The target is an N-acetyltransferase domain-containing protein from Acidobacteriaceae.

Target sequence: MMNNDPSQKLMGRFKIEREGQISYLAYEIDGHKSISLLHTKVAPALRSRGIATELAQMAFEYAKENHLKVEIICPFVYHFLNKHPEYKPLVRTSSAYNPAASTNSR

Starting antibody Fv, with heavy and light chains each numbered sequentially: VH: QVQLQESGPGLVKPSQTLSLSCTVSGGSVSTSGVEWSWIRQYPGKGLEWIGYIFESEFTNYNPSLKSRITISQHTSENQFSLKLNSVTVADTAVYYCARRIYSDDFTAGFDIWGQGTMVTVSS VL: QSVLTQPPSASGSPGQSVTISCTGTSSDVEDFYGVSWYQHHPGKAPKLIISEDSNRQSGVPDRFSGSKSGNTASLTVSGLQAEDEAEYYCSSTTINNTQVFGGGTKLTVL

Co-folded model of the target and the binder:
């Protein structure tokens, strides 16, 4: 889906359908600049099959192909990134992170 | 077996910073997949989620409080903390720390809570 | 923003059943990690009783049950006992992965 207005936001979901059940990772694209990965829902019957990992992988590959910086909102996506450090260059280094546990510069 | 205990001052003056700690026992603050959370309850009112720290450095905060909150993990003390800046009487509440487990593809509710600590903001 | 609406109070006599509703003002209740329910006796910590709409937590009597239909979650307490007199809160996760609590329901056992 193409958005020619850089101020306009687009909402969507990466989806996997298996055995008639839909699992998804919700996202929001801000113009053509960044994608925010919001939350992951795996169909309860399909848990523990790696579907959440597949969804996160789809999201990072999409961001790479479309030159989007990734903003992580979903804790599972953060956990995924720690296990797949090859995607770290795609992640926006915004102040939304607090890796020092304190922002003493303020 | 995991237990949580809040500590900090019971009385804070307006405009000061409220600082609370939560001590984890029977487990580690470094446990993977845990949202170490702060929740408060106003006198005679309901519960309000403040925020969490996840896997030592990933934070998410209540948007209405975000500009005043810092939640931090203190691994060597097996603790996590809350700072709330510029308090007013409206911040008077019982403050709870709580655990929420966040696994690969689902999350439980807040299954372990501290006993709570009353904080009064008064001149 | 997402808002979870609960009745402010509910009551029943010992042995009766009471149902407490929790209704979202958006579709967030339908789409996320499910609704959790907490029992809160004054002076004690809240206690998780139901997670993921209907999963009763360990040590919670089977007279507590949860369900969800559309944008409304329900907690049913059957066989009411005096110790069930408490405040009950629902909670859910927003699209931005923040938590919201309902306003709470004070359950009185008559």
């Amino acid at each position: 889906m193409m958005n020619n207005d850089p101020s306009q936001k687009l909402m969507g979901r990466f989806k996997i359908e298996r055995e008639g059940q839909i699992s998804y990772l919700a996202y929001e694209i801000d113009g053509h600049k960044s994608i925010s990965l919001l939350h992951t829902k795996v169909a309860p019957a399909l848990r523990s099959r790696g579907i959440a990992t597949e969804l996160a992988q789809m999201a990072f590959e999409y961001a790479k192909e479309n030159h989007l910086k990734v903003e992580i909102i979903c804790p599972f996506v953060y956990h995924f990134l720690n296990k797949h450090p090859e995607y770290k260059p795609l992640v926006r280094t915004s102040s939304a992170y607090n890796p020092a546990a304190s922002t003493n510069s303020r | 077996q995991v237990q949580l205990q809040e500590s900090g001052p019971g009385l804070v003056k307006p405009s000061q910073t409220l600082s609370l700690s939560c001590t984890v026992s029977g487990g580690s603050v470094s446990t993977s997949g845990v949202e170490w959370s702060w929740i408060r309850q106003y006198p005679g009112k309901g519960l309000e989620w403040i925020g969490y720290i996840f896997e030592s450095e990933f934070t998410n905060y209540n948007p209405s409080l975000k500009s005043r909150i810092t939640i931090s993990q203190h691994t060597s003390e097996n603790q996590f903390s809350l700072k709330l800046n510029s308090v007013t009487v409206a911040d008077t509440a019982v403050y709870y720390c709580a655990r929420r487990i966040y696994s690969d593809d689902f999350t439980a509710g807040f299954d372990i809570w501290g006993q709570g600590t009353m904080v009064t903001v008064s001149s | 923003q997402s808002v979870l609406t609960q009745p402010p109070s509910a009551s029943g006599s010992p042995g009766q059943s009471v149902t407490i509703s929790c209704t979202g003002t958006s579709s967030d209740v339908e789409d996320f990690y499910g609704v959790s329910w907490y029992q809160h006796h004054p002076g004690k910590a809240p206690k998780l009783i139901i997670s993921e709409d209907s999963n009763r937590q360990s040590g919670v009597p089977d007279r507590f049950s949860g369900s969800k239909s559309g944008n409304t979650a329900s907690l049913t307490v059957s066989g009411l006992q005096a110790e069930d007199e408490a405040e009950y809160y629902c909670s859910s996760t927003t699209i931005n992965n923040t938590q919201v609590f309902g306003g709470g329901t004070k359950l009185t056992v008559l």

Every structure and outcome here is a computer prediction, with no experimental check.

Would the binder bind better or worse after heavy Y61H and light N97R? Far worse, the prediction says. Heavy Tyr61 has no steady contact with the target, while light Asn97 rests against target Pro75. With both changed, no reliable binding pose emerges. A long, positively charged arginine may fit poorly beside Pro75, but either change could be responsible, so the starting design remains the parent.

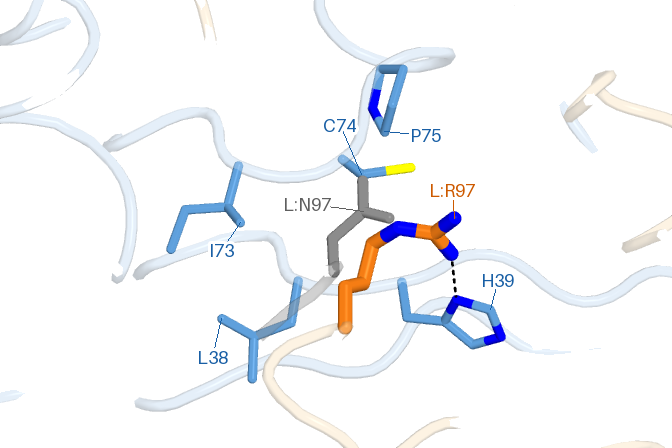
Light N97R near target His39, Ile73 and Pro75, with the old side chain in gray, the new one in orange and target residues in blue. Throughout, dashed lines are the polar contacts of just the one model drawn; only those that persist from model to model count as bonds in the text.

Is heavy S32E likely to harm binding? No, it is likely beneficial. This CDR-H1 serine only grazes target His79, whereas the longer, negatively charged glutamate forms a salt bridge with target Lys83. Nearby, heavy Glu55 settles against target Tyr78, and heavy Glu57 loses its hydrogen bond to that tyrosine. The new charge pair plausibly explains the gain, and this variant becomes the parent.

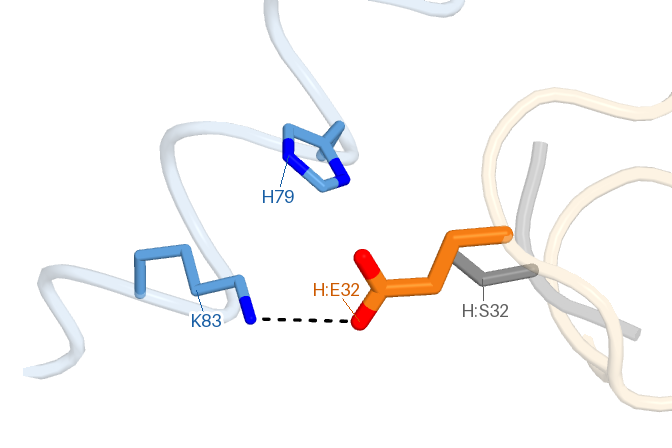
Heavy S32E beside target His79 and Lys83.

Is binding preserved in the light N97E variant? Yes, it is predicted to be essentially unchanged. The glutamate keeps the asparagine's contact with target Pro75, adds packing on Ile73 and hydrogen-bonds to His39. The pose shifts, bringing light Tyr33 against target His39 and light Ile95 against target Ala26. The contacts don't explain why these additions bring no gain, and the parent keeps its asparagine.

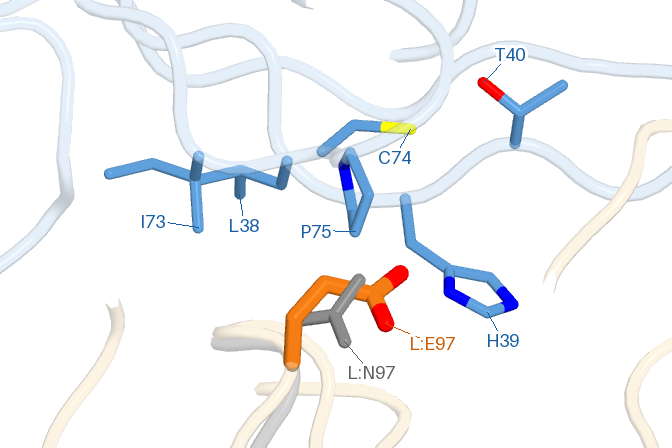
Light N97E with target His39, Ile73 and Pro75.

Is light N97G a gain or a loss for binding? Seemingly a loss, going by the prediction. Glycine gives up the packing on target Pro75 and only brushes Ile73, and heavy Glu55 comes away from target Tyr78. Removing the side chain probably leaves the proline less covered and may loosen CDR-L3. The change is dropped.

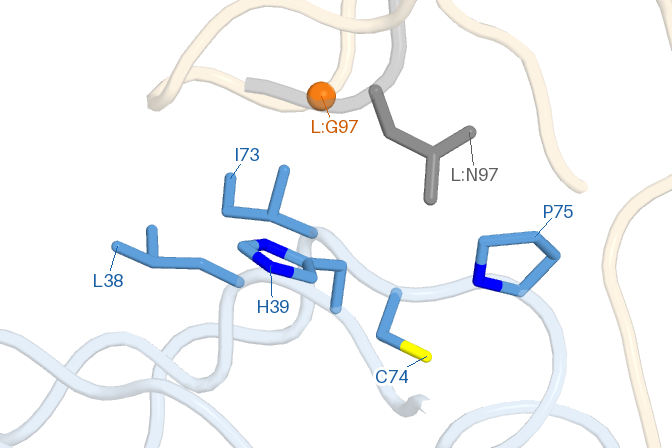
Light N97G near target Ile73 and Pro75.

Do heavy S56N and light E52K together damage the interface? Yes, predicted binding suffers badly. In the parent, heavy Ser56 lies just within reach of target Ala101 and Ser102, and light Glu52 forms a salt bridge with target Arg47. The variant has no dependable pose. Putting a lysine opposite an arginine could turn attraction into repulsion, although the asparagine may also contribute. Neither change is kept.

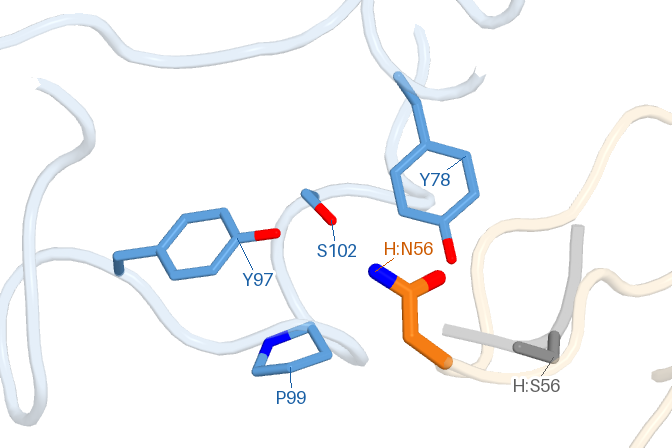
Heavy S56N with target Tyr78, Tyr97, Pro99 and Ser102.

Would binding be better or worse after heavy F58I and light F32L? Apparently much worse, as modelled. Heavy Phe58 in CDR-H2 spreads its ring over target Ile72, Ile73, Cys74, Pro75, Tyr78 and Ala96, while light Phe32 only skims target Tyr24, His39 and Lys41. With both rings gone, the binder cannot be placed with confidence. The broader contact makes heavy Phe58 the likelier cause, though the pair can't prove it. The parent stands.

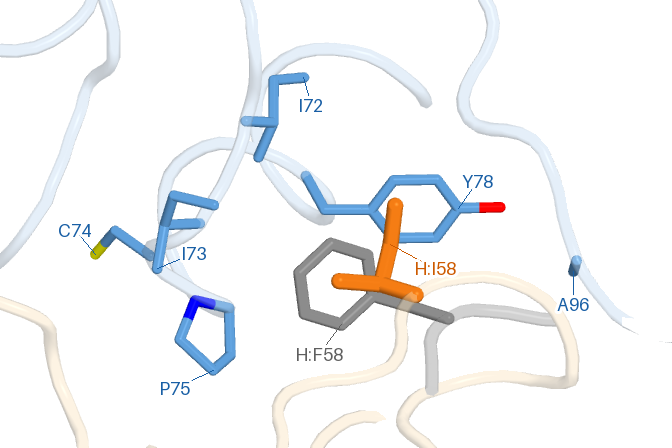
Heavy F58I with target Ile72, Ile73, Cys74, Pro75, Tyr78 and Ala96.

Are heavy F54L and heavy F58L likely to be harmful? Yes, likely very harmful. Heavy Phe54 covers target Pro75, Tyr78 and His79, but its leucine replacement keeps only Pro75, and heavy Leu58 keeps only target Tyr78. The pose shifts, heavy Tyr102 picks up target His79, and the salt bridge from heavy Glu32 to target Lys83 breaks. Leucine is hydrophobic too, so what is missing is probably the broad, flat surface the rings lay against this helix. Both phenylalanines stay.

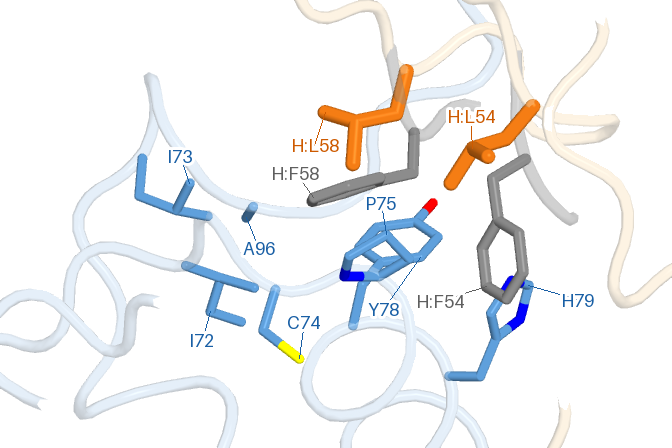
Heavy F54L and F58L with target Ile72 through Pro75, Tyr78 and His79.

Does binding survive light Y33L? Yes, it is expected to stay about the same. In this parent the CDR-L1 tyrosine makes only glancing contact with target Lys41, and leucine makes similarly faint contact with Thr40. The position seems to carry little load, so the ring can go at little cost. With nothing gained, the tyrosine stays.

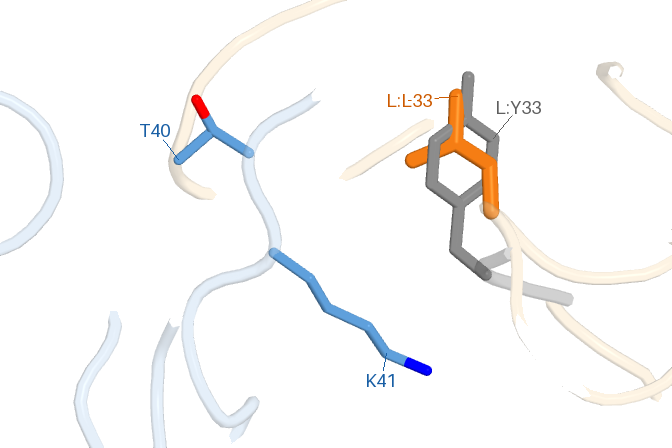
Light Y33L beside target Thr40 and Lys41.

Is the pairing of heavy F54E and light I95Q a gain or a loss? A large predicted loss. Heavy Phe54 sits on target Pro75, Tyr78 and His79, and light Ile95 leans on target Leu38. Once both are polar, no convincing pose remains. Burying a carboxylate or an amide against largely nonpolar surfaces costs hydration with little in return, which could explain trouble at either site. Both changes are discarded.

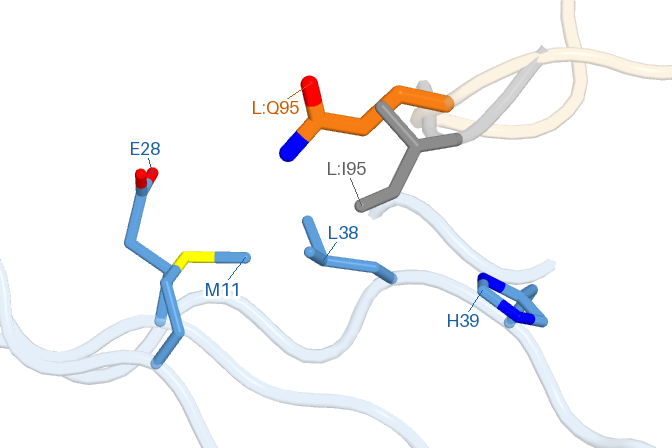
Light I95Q, with the variant laid onto the parent's pose, near target Met11, Glu28, Leu38 and His39.

Do heavy D105F and light E52Q damage the interface? Yes, binding likely suffers. Heavy Asp105 in CDR-H3 lies against target Arg47 and hydrogen-bonds to the backbone and side chain of Ser48. Phenylalanine packs on target Val42 and Arg47 but cannot make those bonds, and light Gln52 offers Arg47 a hydrogen bond in place of a salt bridge. The pose also shifts. This target loop appears to prefer some negative charge nearby, though the changes can't be weighed separately. The parent keeps both acids.

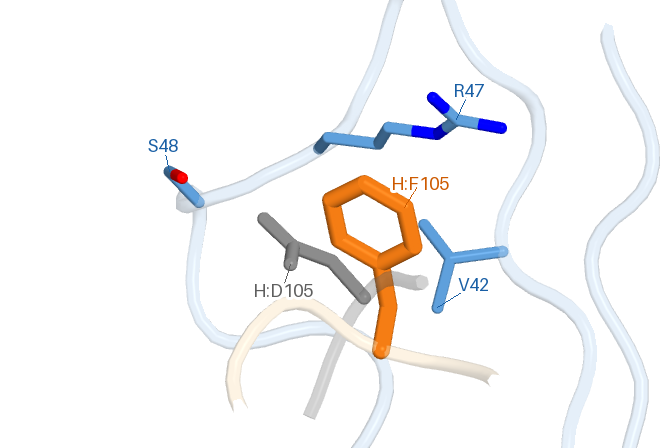
Heavy D105F with target Val42, Arg47 and Ser48.

Would the binder fare better or worse with heavy F58L and heavy F106G? Worse, according to the prediction. Heavy Leu58 reaches only target Pro75 and Tyr78, and glycine gives up heavy Phe106's packing on target Arg47. In the shifted pose, heavy Glu57 regains its hydrogen bond to target Tyr78, but heavy Glu32 leaves target Lys83 and light Asn97 leaves target Pro75. Lost packing at either site could account for the decline, and neither change carries forward.

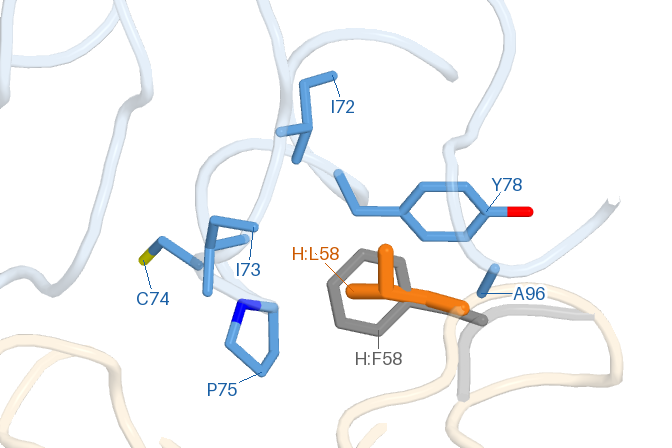
Heavy F58L with target Ile72 through Pro75, Tyr78 and Ala96.

Is heavy Y52K likely to hurt binding? Yes, and likely by a lot. The tyrosine only just meets target Ile73 and Pro75, yet lysine leaves the binder without a trustworthy pose. Such faint contacts don't explain the result. The ring may support CDR-H2, or a positive charge may be unwelcome beside this nonpolar patch. The tyrosine is retained.

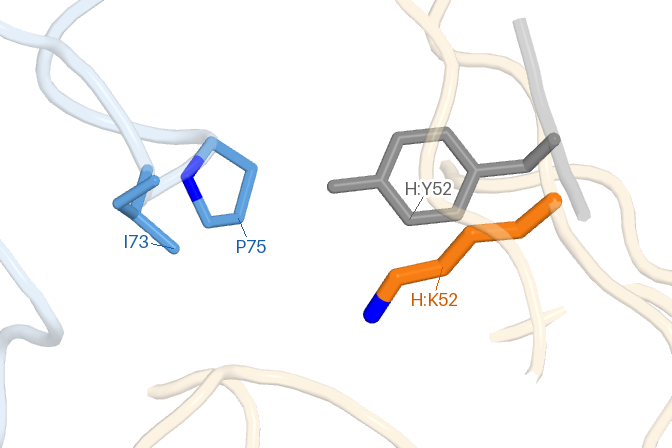
Heavy Y52K near target Ile73 and Pro75.

Is binding preserved with heavy Y102F? Yes, the prediction is essentially level with the parent. Tyrosine and phenylalanine both pack on target Pro75 and Phe76, which suggests that the ring does the work at this CDR-H3 position and the hydroxyl is dispensable. The parent is left as it is.

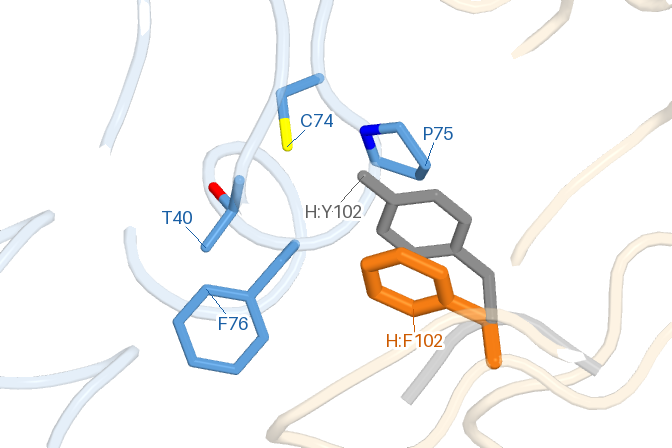
Heavy Y102F with target Thr40, Cys74, Pro75 and Phe76.

Do heavy D104T and light Y33F add up to a gain or a loss? A gain, in the prediction. Heavy Asp104 packs only on target Phe76, while threonine also nestles against Thr40 and Val42 and forms a backbone-to-backbone hydrogen bond with Val42. Light Phe33 rests on target His39, where the tyrosine had only grazed Lys41.

The pose shifts, and target Arg47 loses both its salt bridge with light Glu52 and its packing with heavy Phe106, so neither appears essential. A small, uncharged threonine plausibly suits the mostly nonpolar site better than aspartate, though this round can't divide the credit. Both changes enter the parent.

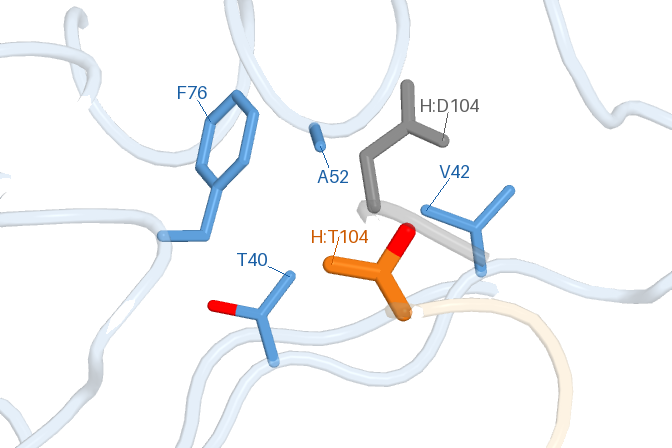
Heavy D104T, with the old binder laid onto the new pose, among target Thr40, Val42, Ala52 and Phe76.

Do heavy E57W and heavy F58M damage the interface? Yes, binding is expected to fall sharply. Heavy Glu57 hardly meets target Tyr78, and tryptophan instead packs on target Tyr97 and Pro99. Methionine keeps most of heavy Phe58's partners, losing target Cys74. These contacts don't account for so large a drop, although a flexible methionine may be a poor stand-in for a rigid ring. The pair is set aside.

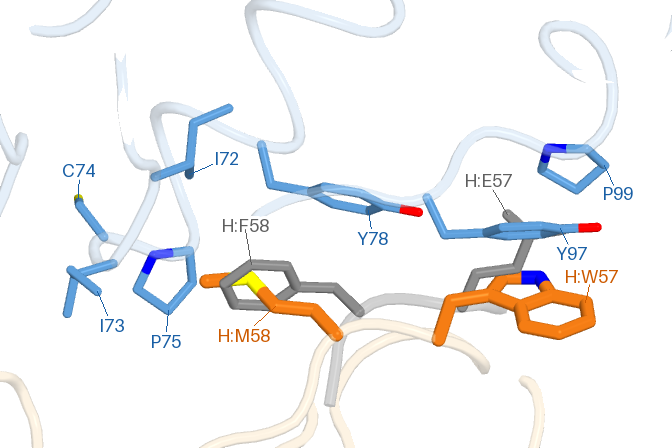
Heavy E57W and F58M with target Ile72 through Pro75, Tyr78, Tyr97 and Pro99.

Would binding be better or worse after heavy F58W? Far worse, by prediction. Tryptophan keeps target Ile72 and Tyr78 and reaches Ser95 and Ala96, but loses Ile73, Cys74 and Pro75. The pose shifts, pulling heavy Asp105 off target Val42, and a new salt bridge from light Glu52 to target Lys41 doesn't compensate. With smaller and more flexible replacements also faring poorly, albeit in pairs, the site seems to need phenylalanine's particular shape. It stays.

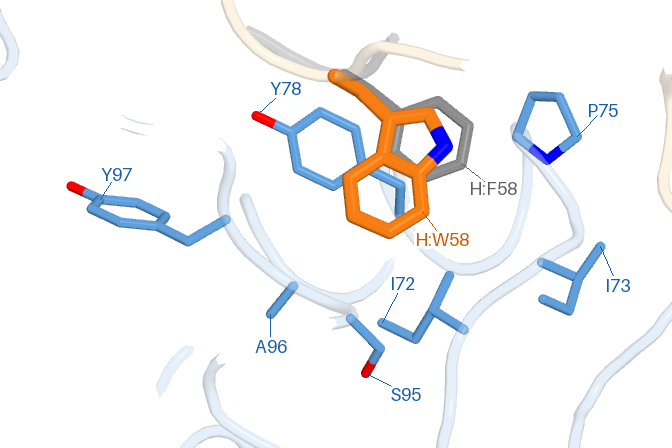
Heavy F58W with target Ile72, Ile73, Pro75, Tyr78, Ser95 and Ala96.

Are light N96Y and light N97E likely to harm binding? No, they likely improve it. Light Asn96 only brushes target Leu38 and Ile73, whereas tyrosine packs on Leu38 and Glu28 and hydrogen-bonds to Glu28. Light Glu97 again bonds to target His39 and adds Ile73 to the Pro75 contact, while light Ile95 gains target Ala26. N97E alone was neutral on an earlier parent, which points to the tyrosine's ring and hydroxyl, though the two may cooperate. Both join the parent.

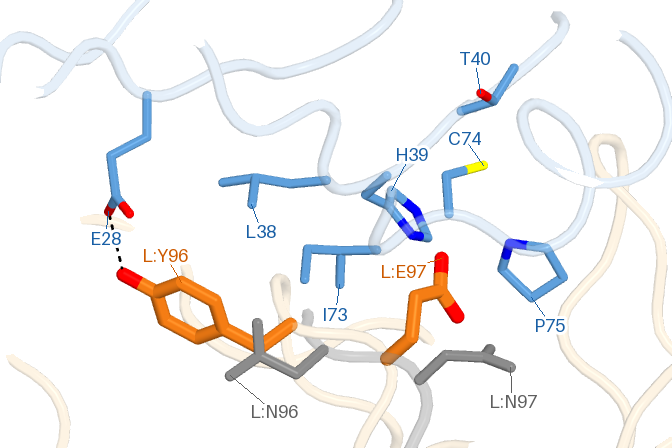
Light N96Y and N97E with target Glu28, Leu38, His39, Ile73 and Pro75.

Is binding preserved with light F33Y? Yes, it should be about the same in the prediction. Either ring packs on target His39, so the hydroxyl seems to matter little. That in turn suggests heavy D104T supplied most of the gain when it arrived alongside light Y33F. The parent keeps phenylalanine.

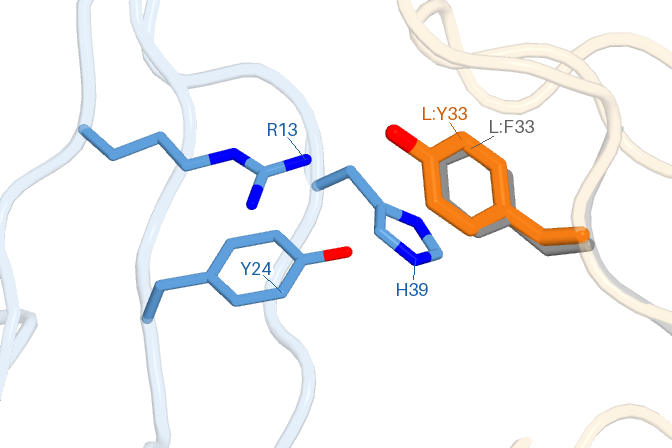
Light F33Y near target Arg13, Tyr24 and His39.

The best design carries heavy S32E and D104T with light Y33F, N96Y and N97E. It has a confidently modelled interface and is predicted to bind far better than the start.

Its sequence is: VH: QVQLQESGPGLVKPSQTLSLSCTVSGGSVSTEGVEWSWIRQYPGKGLEWIGYIFESEFTNYNPSLKSRITISQHTSENQFSLKLNSVTVADTAVYYCARRIYSTDFTAGFDIWGQGTMVTVSS VL: QSVLTQPPSASGSPGQSVTISCTGTSSDVEDFFGVSWYQHHPGKAPKLIISEDSNRQSGVPDRFSGSKSGNTASLTVSGLQAEDEAEYYCSSTTIYETQVFGGGTKLTVL

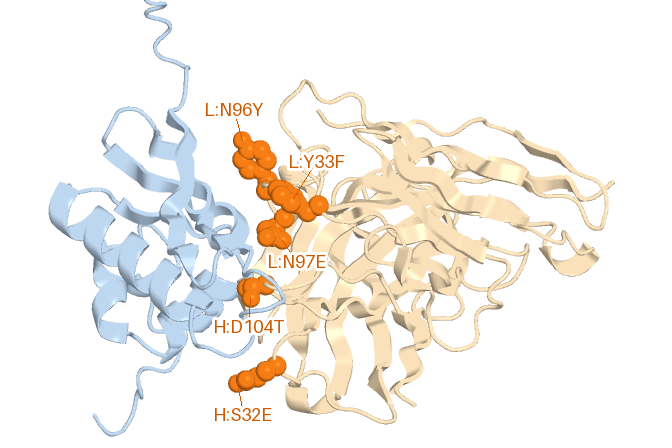
The whole final complex, with the target in pale blue, the binder in pale orange and side chains that differ from the start as orange spheres.

The predictions favor aromatic rings around target Pro75 and its helix. That means phenylalanine at heavy 58 covering target Ile72 through Pro75 and Tyr78, phenylalanine at heavy 54, and tyrosine or phenylalanine at heavy 102 against target Phe76. Heavy Tyr52 is worth keeping despite its sparse contacts.

Around that core, they favor a small, uncharged threonine at heavy 104 beside target Val42 and an aspartate at heavy 105 facing target Arg47. Heavy Glu55 supplies a hydrogen bond to target His79. Glutamate at heavy 32 helps when introduced, although its salt bridge to target Lys83 is not among the final design's main contacts. On the target's strands, the preferred set is light Ile95 on Ala26 and Leu38, light Tyr96 reaching Glu28, and light Glu97 bonding to His39. Light 33 is forgiving.

The predictions weigh against reshaping the heavy 54 and 58 rings, making the nonpolar contacts polar, shrinking light 97 to glycine, or removing both acids near target Arg47. Every variant with a new lysine or arginine also fares far worse, though only heavy Y52K tests that alone.